Mutations in an antibody Fv against a YebF-like protein

The surface that this antibody Fv covered on the YebF-like protein from Enterobacterales took in short helical segments, neighbouring strands and the loops that joined them. All structures and binding outcomes described here were predicted by computation, and none was measured in an assay.

Target sequence: MNKTGLGLAIALLTMAGLSTAAQAQEQRTAKVAQCAGLQPAEVAAQVKRDFLQNRITRWEADKKLLGTATPIAWVSPDAISGKDQVWQVPLRVRGTRLDTTYHVTLNCNSGEITYGAPQ

Starting Fv: VH: QVQLVQSGAEVKKPGASVKVSCKASGYTFTSSNMFWVRQAPGQGLEWMGRIVPRNGYTKYAPRLQDRVTMTRDTSTSTVYMELSSLRSEDTAVYYCARKTYMKFEPSFYWGQGTTVTVSS VL: DVVMTQSPLSLPVTLGQPASISCKSSQSVTDIGGESFFNWFQQRPGQSPRRLIYEASNRDSGVPDRFSGSGSGTDFTLKISRVEAEDVGVYYCMQNMHEPLTFGQGTRLEIK

Binder residues are marked HC for the heavy chain or LC for the light chain, and unmarked residues belong to the target. Numbering is sequential along each chain. A script chose the mutations, and each mutant was built on and compared with the template, meaning the best design up to that point.

Following HC p.Asn55Asp/LC p.Glu35Arg, the complex showed impaired predicted binding. The pair added a negative charge to CDR-H2 and reversed one in CDR-L1. Neither the starting Fv nor the mutant could be placed reliably on the target, so no contacts explained the result.

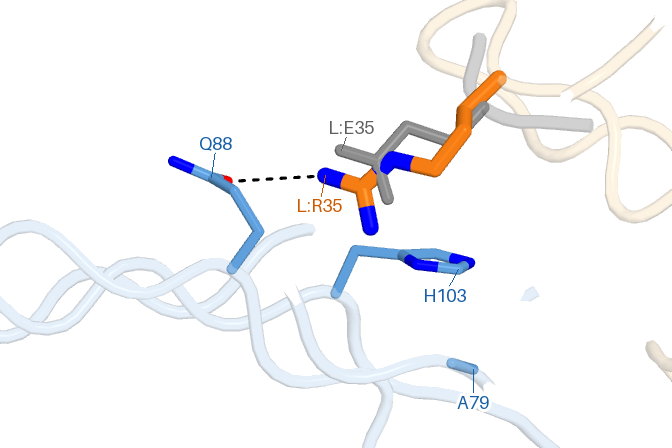
LC p.Glu35Arg with target Ala79, Gln88 and His103, the old binder laid onto the new pose; close-ups show the old side chain in gray, the new one in orange and target residues in blue. The close-ups each come from a single predicted structure, whose polar contacts are dashed; only those that persist from model to model count as bonds in the text.

The predicted affinity of HC p.Phe35His marked a decline from the template. A hydrophobic ring in CDR-H1 became smaller and more polar, but the binding geometry was uncertain both before and after, leaving the cause open.

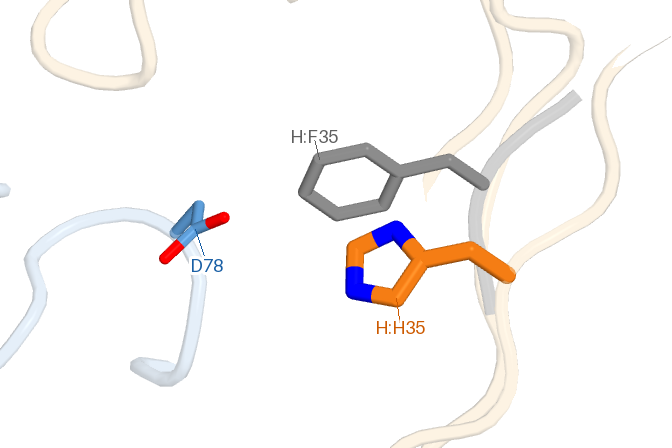
HC p.Phe35His with target Asp78.

Once the binder acquired LC p.Glu99Phe, the complex was predicted to be far more stable. Where there had been no dependable pose, the new CDR-L3 ring lay against target Pro40 and Asp78. Removing a carboxylate near Asp78 may have relieved repulsion, while the flat ring offered proline a good packing surface. This mutant became the template.

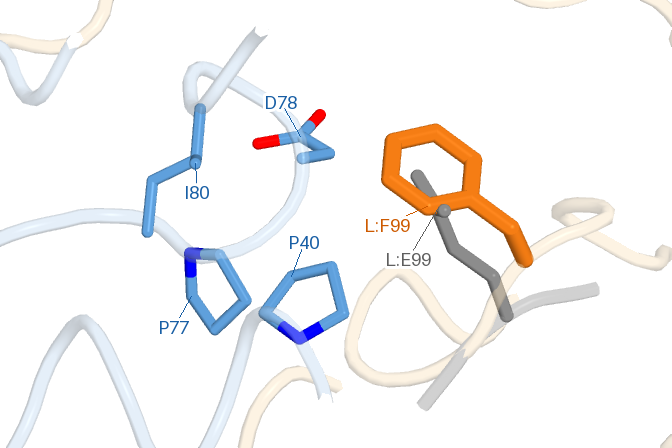
LC p.Glu99Phe with target Pro40, Pro77, Asp78 and Ile80.

When HC p.Arg50Lys/LC p.Leu101Tyr was made, predicted binding went down sharply. In the template, HC Arg50 of CDR-H2 hydrogen-bonded to the backbone of Asp78 and Ile80, and LC Leu101 of CDR-L3 rested against Asp78. The mutant had no reliable placement. Lysine may have lacked the reach of arginine, or tyrosine may have crowded the site, but the effects could not be separated.

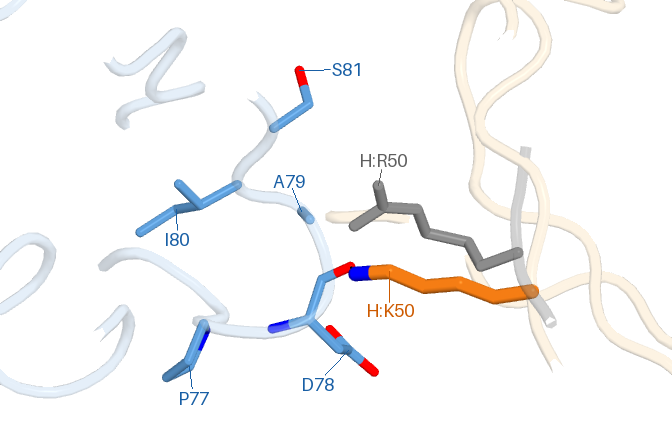
HC p.Arg50Lys with target Pro77, Asp78, Ala79, Ile80 and Ser81.

For the LC p.Phe99Leu mutant, the computed verdict was a greatly impaired binder. Leucine lost the contact with Pro40 and only grazed Asp78. Elsewhere, the HC Ser31 backbone gained a hydrogen bond to Arg92 and HC Tyr57 met Lys83, while HC Arg54 lost its hydrogen bond to His103. Hydrophobicity alone was apparently no substitute for the ring.

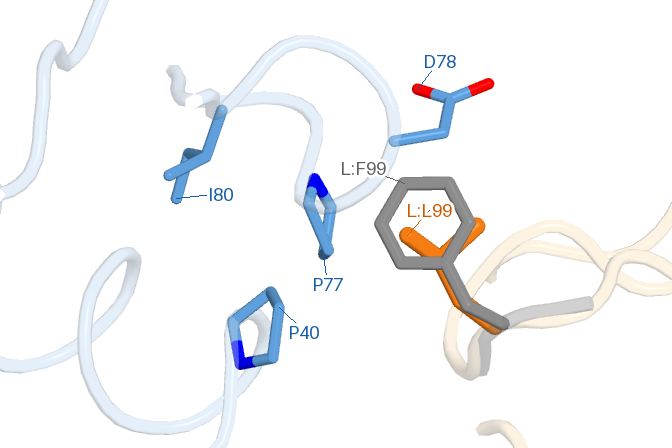
LC p.Phe99Leu with target Pro40, Pro77, Asp78 and Ile80.

Following LC p.Asn96Trp, the modelled complex showed severely impaired binding. The small CDR-L3 amide had fitted against Asp78, and with tryptophan the pose became uncertain. An indole was probably too bulky for this closely surrounded part of the target.

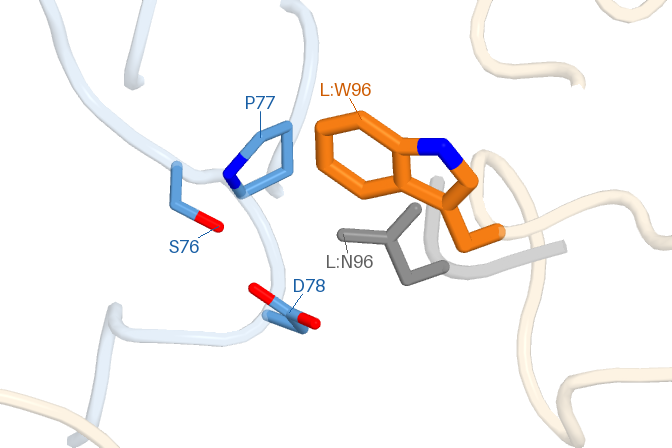
LC p.Asn96Trp with target Ser76, Pro77 and Asp78.

The computed affinity of HC p.Arg50Leu marked a steep decline from the template. Leucine could not donate hydrogen bonds to the backbone of Asp78 and Ile80, and it scarcely reached Asp78. HC Tyr101 also exchanged its contact with Pro90 for Ser76 and Asp78. Made alone, this mutation suggested that the arginine's hold on the target backbone mattered in itself.

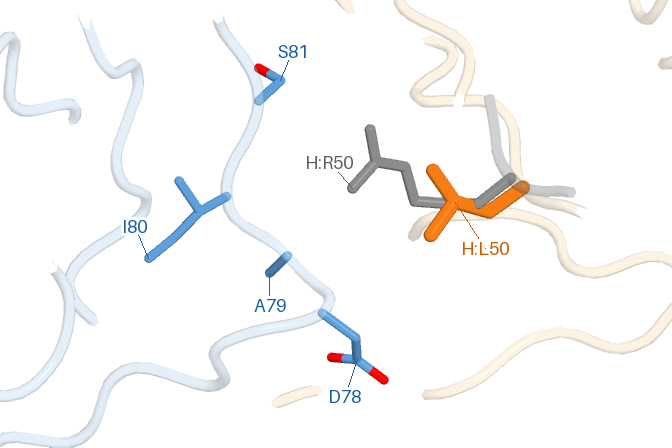
HC p.Arg50Leu with target Asp78, Ala79, Ile80 and Ser81.

Once the binder acquired HC p.Tyr57Thr, the complex was expected to be much less stable. The CDR-H2 tyrosine had covered Ser81 and Gly82, whereas the mutant could not be positioned with confidence. Short, branched threonine may have been unable to span the distance to that strand.

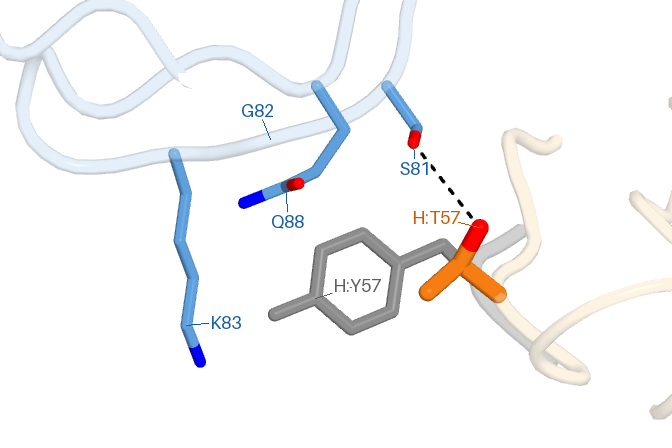
HC p.Tyr57Thr with target Ser81, Gly82, Lys83 and Gln88.

When LC p.Phe99Tyr was made, predicted binding fell a long way. The packing against Pro40 and Asp78 gave way to an uncertain pose, although only a hydroxyl had been added. There may have been no room, or no hydrogen-bond partner, for a polar group at the tip of the ring.

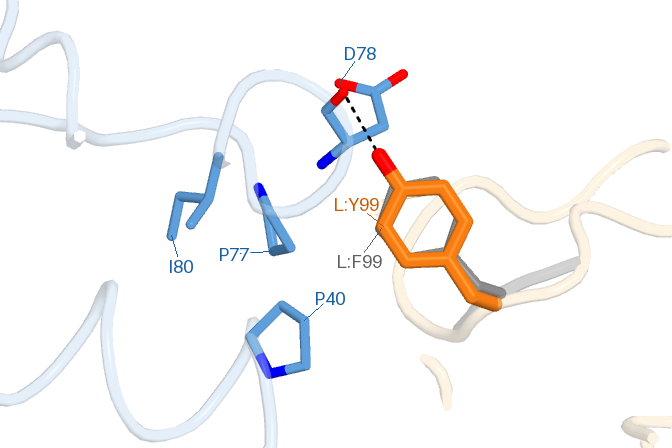
LC p.Phe99Tyr with target Pro40, Pro77, Asp78 and Ile80.

For the HC p.Phe35Lys mutant, the predicted verdict was a much poorer binder. Phenylalanine had only brushed Asp78, so its contact explained little, and the mutant gave no trustworthy pose. Lysine might seem a natural partner for aspartate, but this position usually lies partly buried between the variable domains, where a charge could have been costly.

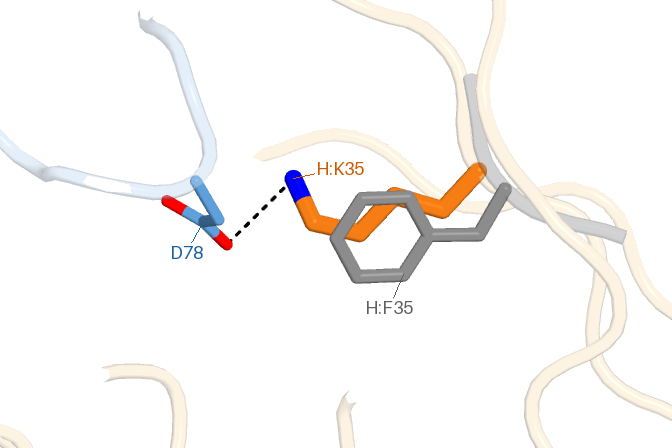
HC p.Phe35Lys with target Asp78.

Following HC p.Lys99Asp, the complex showed greatly impaired predicted binding. The CDR-H3 lysine had hydrogen-bonded to Ser76 and lain against Asp78, forming a salt bridge with it. Aspartate left the pose unresolved, plausibly because it was too short for these contacts and turned attraction into repulsion.

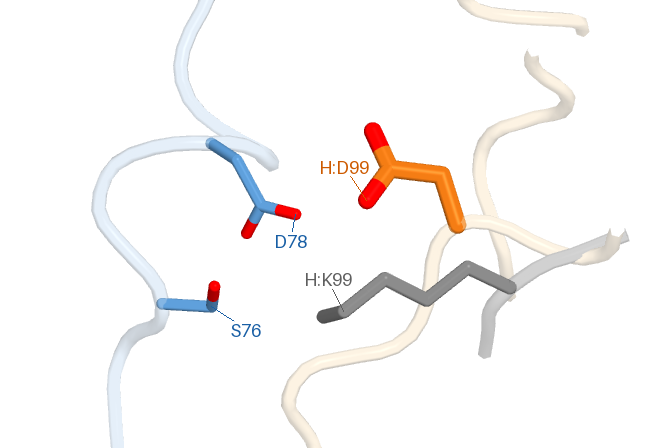
HC p.Lys99Asp with target Ser76 and Asp78.

The predicted affinity of LC p.Phe99Trp marked a decline from the template. Tryptophan kept the packing on Asp78 but lost that on Pro40. The setback was milder than with leucine or tyrosine, suggesting that a larger ring could be partly accommodated, though phenylalanine matched the surface better.

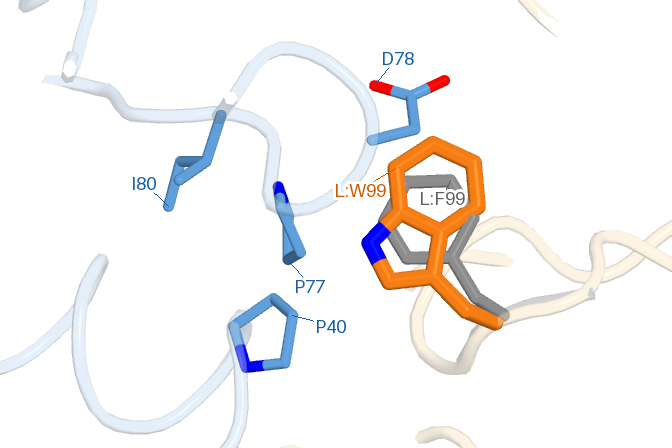
LC p.Phe99Trp with target Pro40, Pro77, Asp78 and Ile80.

Once the binder acquired HC p.Tyr57Gln/HC p.Met102Glu, the complex was predicted to be more stable. Glutamine gave up tyrosine's packing on Gly82 but stayed against Ser81 and hydrogen-bonded to it. In CDR-H3, glutamate kept methionine's contact with Arg92 and added a salt bridge. HC Phe35 also settled against Asp78, while the hydrogen bond from HC Asn55 to Ser81 and the salt bridge from LC Glu35 to Lys48 were lost. Either new polar pairing could have supplied the gain, and both mutations passed into the template.

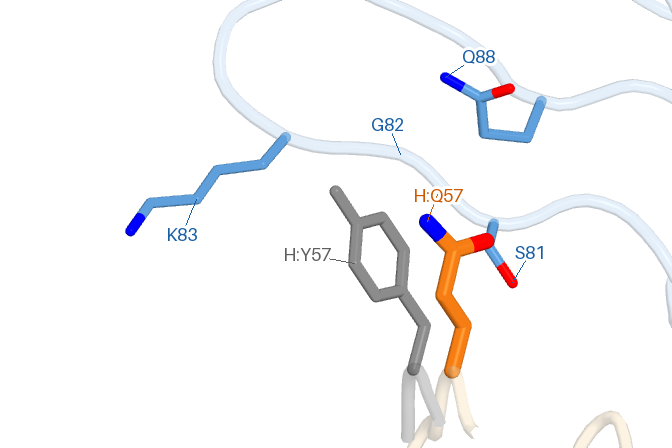
HC p.Tyr57Gln with target Ser81, Gly82, Lys83 and Gln88.

When LC p.Glu35Tyr was made, modelled binding dropped steeply. The CDR-L1 glutamate had leaned on Trp74, and the tyrosine mutant had no well-defined placement. A rigid ring may have crowded the tryptophan, or the negative charge may still have been useful near Lys48 without a direct salt bridge.

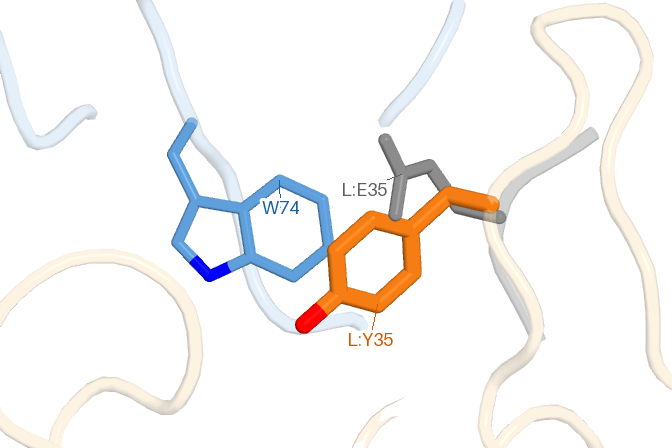
LC p.Glu35Tyr with target Trp74.

For the HC p.Lys99Ser mutant, the computed verdict was a severely impaired binder. The pose in which lysine engaged Ser76 and Asp78 was no longer supported with confidence. Since neutral serine also fared badly, repulsion alone was unlikely to explain the earlier aspartate result. The position seemed to need lysine's length, its positive charge or both.

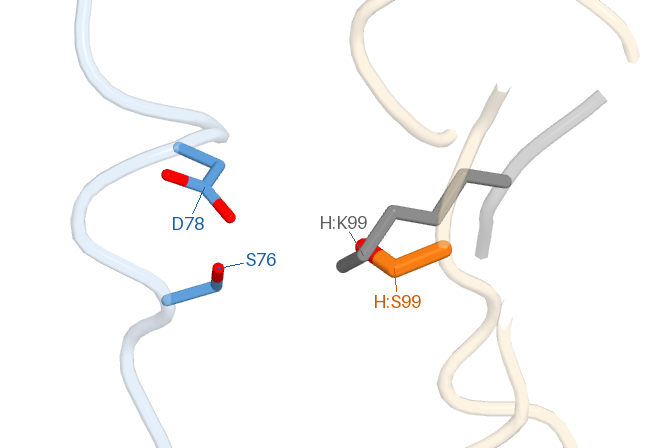
HC p.Lys99Ser with target Ser76 and Asp78.

Following HC p.Arg54Tyr/HC p.Glu102Gly, the complex showed much weaker predicted binding. HC Arg54 in CDR-H2 had packed against His103 and hydrogen-bonded to it, while HC Glu102 had paired with Arg92. The mutant's geometry was doubtful. Tyrosine may have suited His103 poorly, and glycine removed a charge and perhaps loosened CDR-H3, but neither mutation was tested alone.

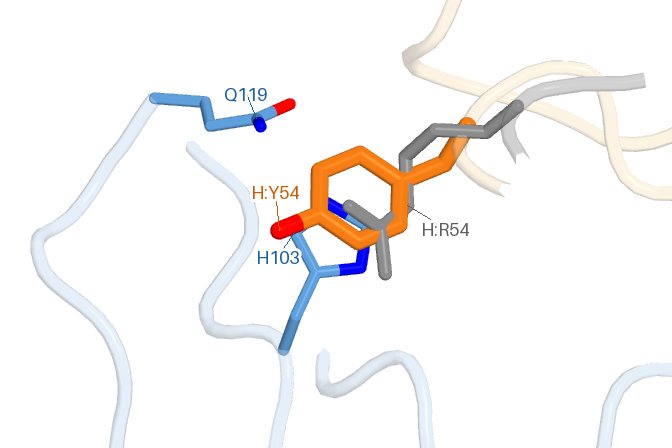
HC p.Arg54Tyr with target His103 and Gln119.

The predicted affinity of HC p.Asn33Ile marked an improvement over the template. Asparagine in CDR-H1 had made only glancing contact with Asp78 and Ala79, whereas isoleucine sat against both. Its branched, nonpolar side chain probably filled space beside the alanine methyl group, and the mutation was kept.

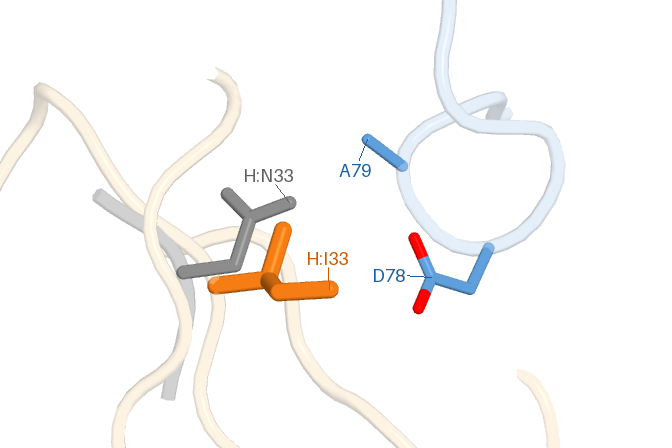
HC p.Asn33Ile with target Asp78 and Ala79.

The best design overall carried HC p.Asn33Ile/HC p.Tyr57Gln/HC p.Met102Glu/LC p.Glu99Phe. It was predicted to bind far better than the starting Fv, and its interface was modelled with confidence.

Final Fv: VH: QVQLVQSGAEVKKPGASVKVSCKASGYTFTSSIMFWVRQAPGQGLEWMGRIVPRNGQTKYAPRLQDRVTMTRDTSTSTVYMELSSLRSEDTAVYYCARKTYEKFEPSFYWGQGTTVTVSS VL: DVVMTQSPLSLPVTLGQPASISCKSSQSVTDIGGESFFNWFQQRPGQSPRRLIYEASNRDSGVPDRFSGSGSGTDFTLKISRVEAEDVGVYYCMQNMHFPLTFGQGTRLEIK

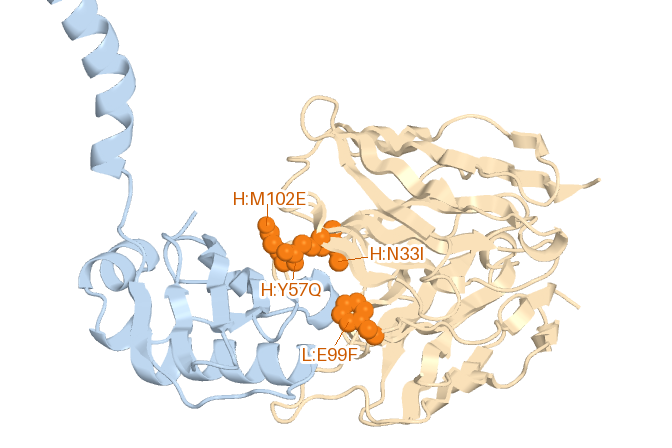
The whole final complex, with the target in pale blue, the binder in pale orange and the side chains that differ from the start as orange spheres.

Taken together, the predictions favored a binder that enclosed target Asp78 and its neighbours with both polar and nonpolar groups. HC Lys99 supplied the opposite charge, HC Arg50 held the target backbone, and the compact LC Asn96 hydrogen-bonded to the aspartate. Around them lay hydrophobic HC Ile33, HC Phe35, LC Leu101 and LC Phe99, which also reached Pro40 and outranked glutamate, leucine, tyrosine and tryptophan at its position.

Farther out, the favored design matched polar partners: HC Gln57 with Ser81 and the Gly82 backbone, HC Glu102 with Arg92, HC Asn55 with Ser81, and HC Arg54 with His103. Each of these side chains was tested only in a double mutant. LC Glu35 lay against Trp74, and the aromatic HC Tyr101 and HC Phe104 covered the strand around Arg92, although neither ring was varied.

The predictions disfavored shortening and neutralizing or reversing the basic side chains at HC 50 and HC 99, placing polar or charged residues at HC 35, using a short threonine at HC 57, and introducing bulky rings at LC 35 or LC 96. Above all, they favored side chains that fitted closely around Asp78 while preserving its salt bridge and hydrogen bonds.